Q: How does a small protein grip a patch of strands and loops that mixes oily phenylalanines, charged side chains and backbone groups able to hydrogen bond? That is the problem posed by a DUF6265 domain-containing protein from Alphaproteobacteria.

The target is: MRVTLAALALATTLTAPALAGDLDFMTGHWTSGPGPQVTEEIWTDGHGGLFLGVNRTLVDGEARAFEYLRIVWNDAGEGEYCAQPNGGPATCFRLVETGDSHAVFENAEHDFPQRIRYSRDEDTLTATISDMSGEQSFSFVWTRVTD

The starting design, a helical minibinder of 94 residues, is: MLEEFLQKFFEVAHNGDSTQDDAADLAREFAEEGSDEEKEEAKELLEENPNVSEEKAEELIEELELVGEDGAPGGELFPQLFHYFAKIGEKLSQ

Modelled complex:
Amino acid sequence: MRVTLAALALATTLTAPALAGDLDFMTGHWTSGPGPQVTEEIWTDGHGGLFLGVNRTLVDGEARAFEYLRIVWNDAGEGEYCAQPNGGPATCFRLVETGDSHAVFENAEHDFPQRIRYSRDEDTLTATISDMSGEQSFSFVWTRVTD
Amino acid sequence: MLEEFLQKFFEVAHNGDSTQDDAADLAREFAEEGSDEEKEEAKELLEENPNVSEEKAEELIEELELVGEDGAPGGELFPQLFHYFAKIGEKLSQ
């Protein structure tokens, strides 16, 4: 009887929706520095299903730009990443993939970027922005600020 | 030379290891070394894309000049500048 396990596996093939805990890898204070140009990204934990974040750009220690960031889940359990560059209008991207220490957000109707991939390896956080194909891209690479 | 900078943008955009600093360094070099005539030609090339209005092209050239003055990209316009310059560079590399 070598096939009875296959029948039980079919009942468990449903993919669980992405949960706020799947994004805990992003929590922290992240910096590209030191250097004459420094970008930073800061993320809260996801308490209450809400991550709050900010991005800040410094040149020679002076503030040059910022973005308000958030990740929220709607009533249908769908995650959404929204950015407000310099506090302006929000551009939002749907959470489409999570895995061990990575997440992908997409908006195919946005001009560019259309995809934002966050990934973490130990104390390095990388955000890669791209078109939907992934062929045109560049990355932000940050180290976790300790203390 | 405008054509050379645009081809370099294409190369940076399709190098899977490029960072924002790589793209910004290229933009800064062109902002500092390019003539007013080359920047106007760049604006005209941007306007050839149907997704780029005259107003958008003006904003993108202003972002390029701010990168030259400030030494760093300052918002959502830089990814779009990078994107559209890379598309022009792709056509020139054809």

A: All structures and binding outcomes here are computational estimates, not measurements. At the start, binder Ala13 pairs its backbone with target Ser137, while binder Ser18 and Gln20 do so with target Ser139. Binder Pro79, Phe82 and His83 cover the region around target Phe112 and Phe138. Each variant is made from, and compared with, the best design so far.

Q: What comes of changing the binder's serine 18 to tyrosine, glutamine 80 to arginine and alanine 86 to serine?

A: Predicted binding is sharply reduced. Ser18 bonds from a loop to target Ser139, whereas Gln80 and Ala86 in helix 5 only graze the target. The variant has no reliable placement, so its contacts cannot reveal which change is responsible.

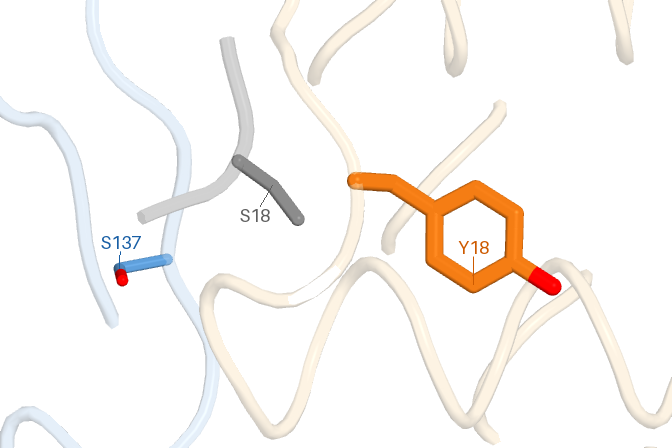
Serine 18 to tyrosine near target Ser137, overlaid on the earlier pose, with the old side chain gray, the new orange and the target blue. Each close-up shows one of several predicted models, with close polar atoms joined by dashes; a bond that most other predictions lack is treated as absent in the text.

Q: And histidine 14 to lysine, in helix 1?

A: That is predicted to impair binding. His14 rests against target Glu135, which lysine hardly reaches despite its opposite charge. Binder His83 also loses part of its hold on target Gln136. The ring's fit may matter more here than charge.

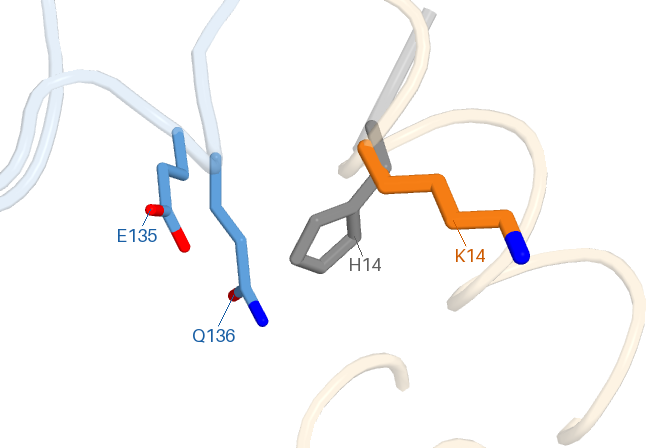
Histidine 14 to lysine, beside target Glu135 and Gln136.

Q: How about aspartate 70 to asparagine, glutamate 76 to arginine and histidine 83 to glutamine?

A: The calculation disfavors them. Arg76 forms salt bridges with target Glu41 and Glu67, but position 70 loses its bridge to target Arg64, and position 83 its backbone bond to target Gln136. The binder shifts, unpairing its Ala13 and Ser18 from the target strand. These losses plausibly outweigh the gains.

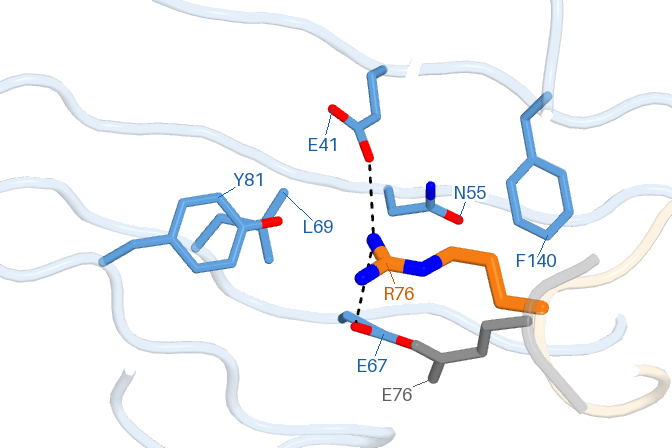
Glutamate 76 to arginine near target Glu41, Glu67 and Phe140, with the old binder overlaid on the new pose.

Q: What does glutamate 76 to isoleucine do?

A: Predicted binding is essentially unchanged. This helix 5 position trades target Pro85 for Pro113 as the binder moves. Backbone pairing is lost, perhaps offset by new contacts such as binder Asn51 with target Asp111. The starting design stays.

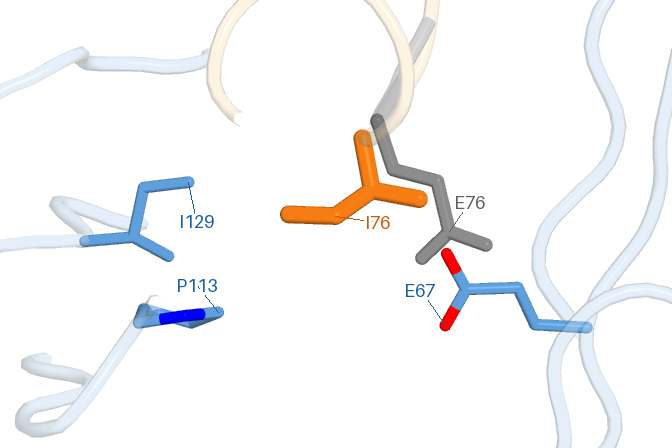
Glutamate 76 to isoleucine near target Glu67, Pro113 and Ile129, with the old binder overlaid on the new pose.

Q: What about valine 12 to isoleucine, alanine 13 to methionine and leucine 81 to isoleucine?

A: Together they are predicted to boost binding, and all are carried forward. Met13, in helix 1, keeps the backbone bond to target Ser137 and adds side-chain contact with Phe112, Gln136 and Phe138. Position 12 remains peripheral and position 81 has no lasting contact. Flexible, nonpolar methionine should suit those aromatic rings, though no variant isolates its contribution.

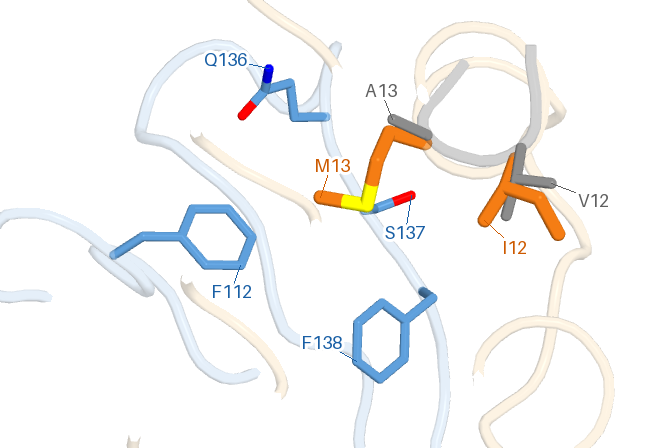
Alanine 13 to methionine and valine 12 to isoleucine, with target Phe112, Gln136, Ser137 and Phe138.

Q: How does serine 18 to leucine fare?

A: It is predicted to be very harmful. Where serine pairs its backbone with target Ser139, leucine leaves no dependable model of the complex. The loop may need a small polar residue to hold its shape.

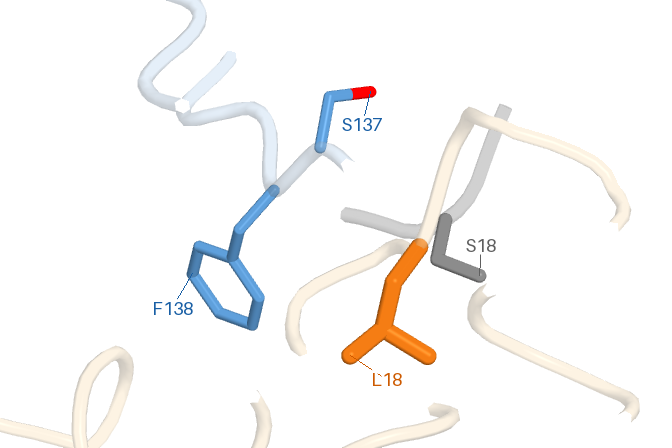
Serine 18 to leucine, near target Ser137 and Phe138.

Q: And glutamine 20 to methionine, alanine 24 to glycine and histidine 83 to tyrosine?

A: These are strongly disfavored by the calculation. Met20 gains contact with target Phe138 but drops glutamine's hydrogen bond to Val141. Tyr83 stays against target Phe112 without histidine's bonds to Gln136. Gly24 loses a faint contact with target Gln37 and may loosen helix 2. Any of these could contribute.

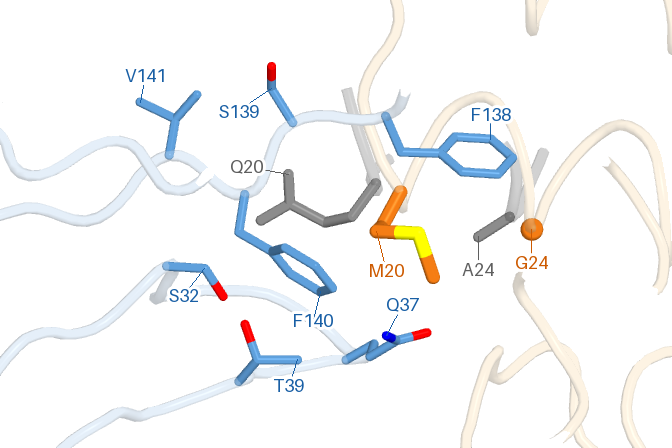
Glutamine 20 to methionine and alanine 24 to glycine, with target Gln37, Phe138, Phe140 and Val141.

Q: What happens with proline 73 to asparagine?

A: It is predicted to be harmless, but brings no clear gain and is not kept. Proline brushes target Gln37 and Thr57 from a loop, and asparagine only Thr57. A salt bridge appears between binder Lys56 and target Asp111, without evident benefit.

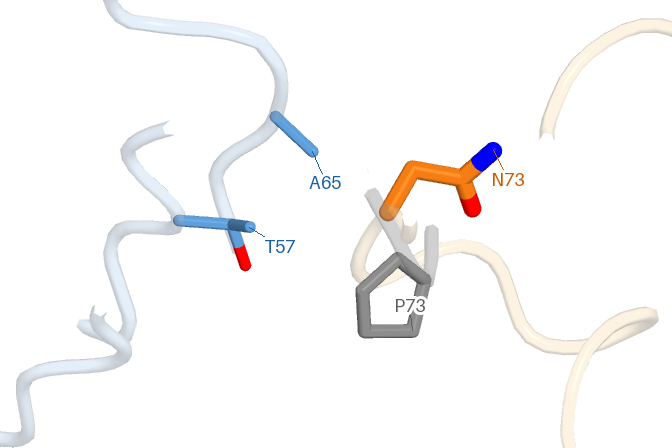
Proline 73 to asparagine near target Thr57 and Ala65, with the old binder overlaid on the new pose.

Q: What of histidine 14 to arginine, glutamine 20 to tyrosine and histidine 83 to glycine?

A: Predicted binding is greatly reduced, and no trustworthy arrangement emerges. Beforehand, His14 lies against target Glu135 and Gln136, Gln20 against Phe140, and His83 against Phe112. Removing both histidines may be costly, but the changes cannot be separated here.

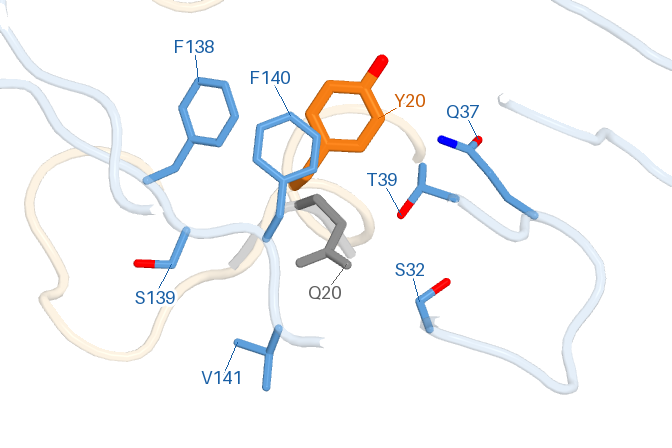
Glutamine 20 to tyrosine, among target Gln37, Thr39, Phe138 and Phe140.

Q: And glycine 75 to lysine?

A: This loop change is predicted to diminish binding severely. Glycine merely skims target Ala65, while lysine forms a salt bridge with target Glu67, so the contacts do not explain the result. Possibly the loop needs a backbone shape that glycine adopts more easily.

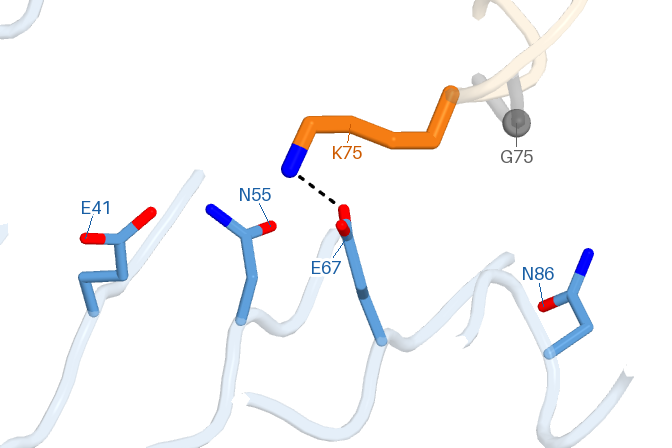
Glycine 75 to lysine, near target Glu41, Asn55, Glu67 and Asn86.

Q: What does glutamine 20 to tyrosine do alone?

A: It is predicted to improve binding, and this becomes the best design so far. In helix 2, Tyr20 gives up the bond to target Val141, retains Ser139 and Phe140, and adds Gln37, Thr39 and Phe138. A broad ring with a polar tip probably suits this partly aromatic, partly polar surface. Binder Ala24 and Asp25 also engage target Gln37, and binder Lys56 bridges to target Asp111. The earlier loss with tyrosine therefore seems to involve the accompanying histidine changes.

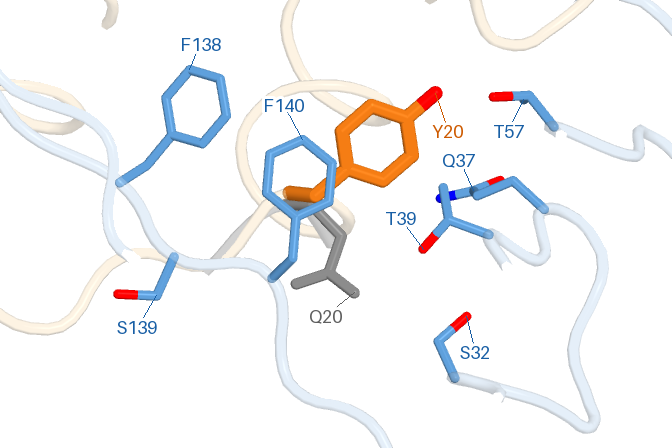
Glutamine 20 to tyrosine, with target Gln37, Thr39, Phe138, Ser139 and Phe140.

Q: How about threonine 19 to lysine, glycine 74 to histidine and glutamine 80 to arginine?

A: The calculation heavily disfavors this set. Position 19 stays marginal and His74 settles against target Thr57, but Arg80 exchanges glutamine's bond to the target Phe112 backbone for contact with Asp111. The binder shifts and its Met13 unpairs from target Ser137, which may account for part of the loss.

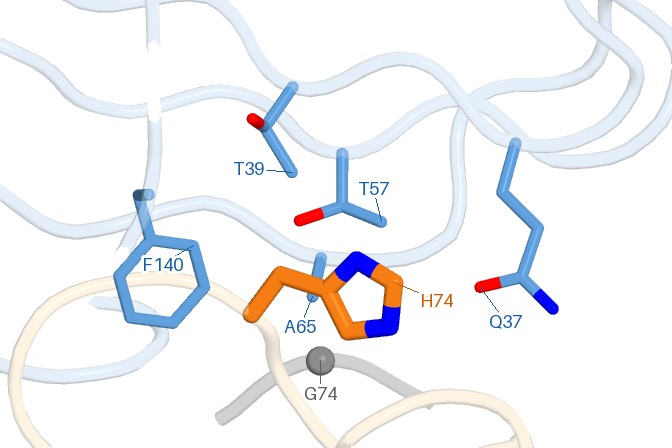
Glycine 74 to histidine, near target Gln37, Thr57 and Ala65.

Q: And alanine 24 to leucine, glutamate 76 to arginine and tyrosine 84 to arginine?

A: They are predicted to impair binding greatly. Leu24 still meets target Gln37, position 76 loses its faint contacts, and Arg84 replaces tyrosine's packing and hydrogen bond at target Asp111 with a salt bridge. Meanwhile binder Lys56 loses its own bridge there, Tyr20 leaves target Gln37, and Ala23 leaves target Phe138. The new charge pair apparently cannot compensate.

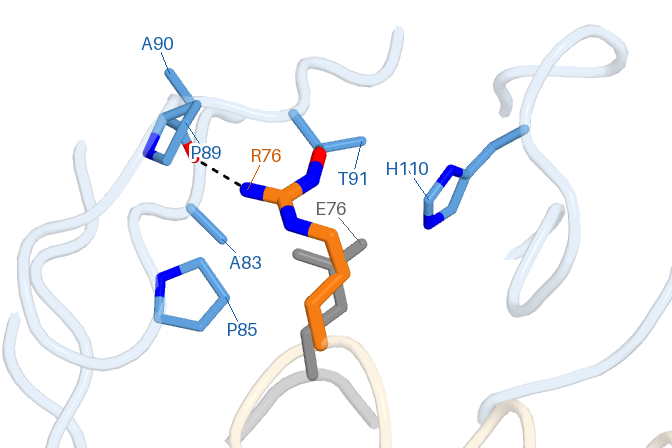
Glutamate 76 to arginine, near target Pro85, Thr91 and His110.

Q: What follows from alanine 24 to serine, glycine 74 to tyrosine and proline 79 to leucine?

A: Predicted binding is steeply reduced, with no credible complex to inspect. Ala24 normally touches target Gln37, Gly74 sits at the rim, and Pro79 nestles against target Phe112, Ile129 and Phe138. Disturbing that nonpolar fit is one possible cause.

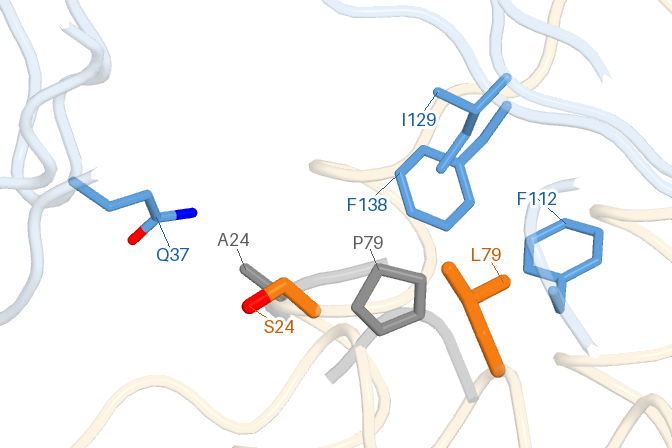
Proline 79 to leucine and alanine 24 to serine, overlaid on the earlier pose, with target Gln37, Phe112, Ile129 and Phe138.

Q: What about serine 18 to glutamine, arginine 28 to tyrosine and alanine 72 to leucine?

A: The combination is predicted to be highly harmful. Gln18 loses the backbone bond to target Ser139, Tyr28 leans on target Gln37 and Val59 instead of hydrogen bonding to Gln37, and position 72 remains peripheral. Binder Tyr20 also loses target Gln37 and Thr39. This fits a preference for serine at 18, though the other changes may contribute.

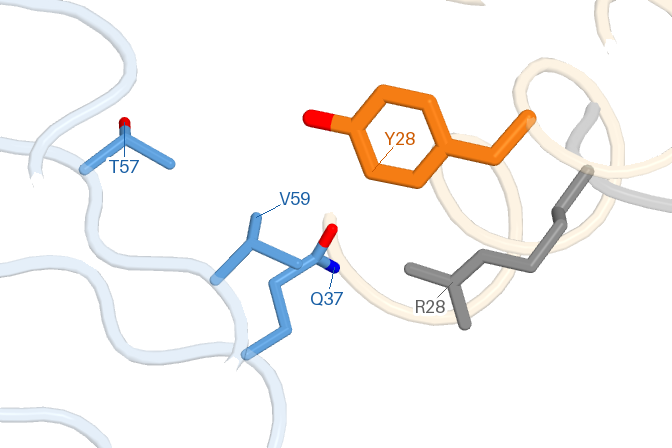
Arginine 28 to tyrosine, beside target Gln37, Thr57 and Val59.

Q: Which design comes out ahead overall?

A: The one combining valine 12 to isoleucine, alanine 13 to methionine, glutamine 20 to tyrosine and leucine 81 to isoleucine. Its predicted binding is improved over the start, and its interface is modelled with confidence.

Its sequence is: MLEEFLQKFFEIMHNGDSTYDDAADLAREFAEEGSDEEKEEAKELLEENPNVSEEKAEELIEELELVGEDGAPGGELFPQIFHYFAKIGEKLSQ

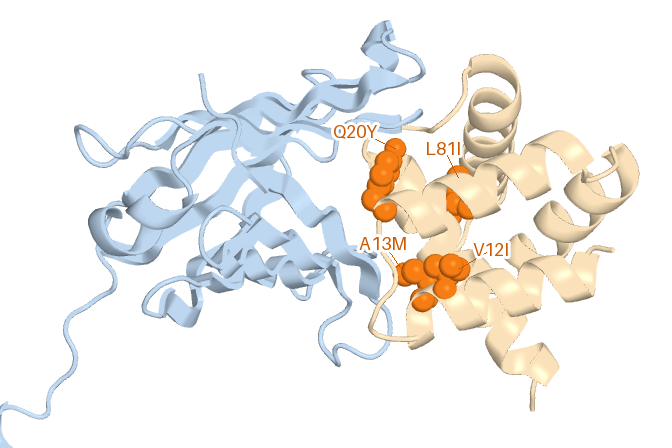
The whole final complex, with the target pale blue, the binder pale orange and side chains that differ from the start as orange spheres.

Q: So what does this target want from a binder?

A: The predictions favor backbone pairing from binder positions 13, 18 and 20 to target Ser137 and Ser139, with nonpolar cover over target Phe112, Phe138 and Phe140. That cover comes from the binder's flexible Met13, aromatic Tyr20 and Phe82, and compact Ala23 and Pro79. Around it, they favor keeping the binder's polar partners: His14 and His83 at target Gln136, Gln80 at the target Phe112 backbone, Asp25 and Arg28 at target Gln37, and Lys56 and Tyr84 at target Asp111.

They disfavor larger residues at binder Ser18 and lysine in place of His14 or Gly75. Replacing Gly74, Pro79, Gln80 or His83 also looks risky, though that evidence comes only from combined changes. In these models, a new salt bridge is a poor trade for backbone pairing and close packing.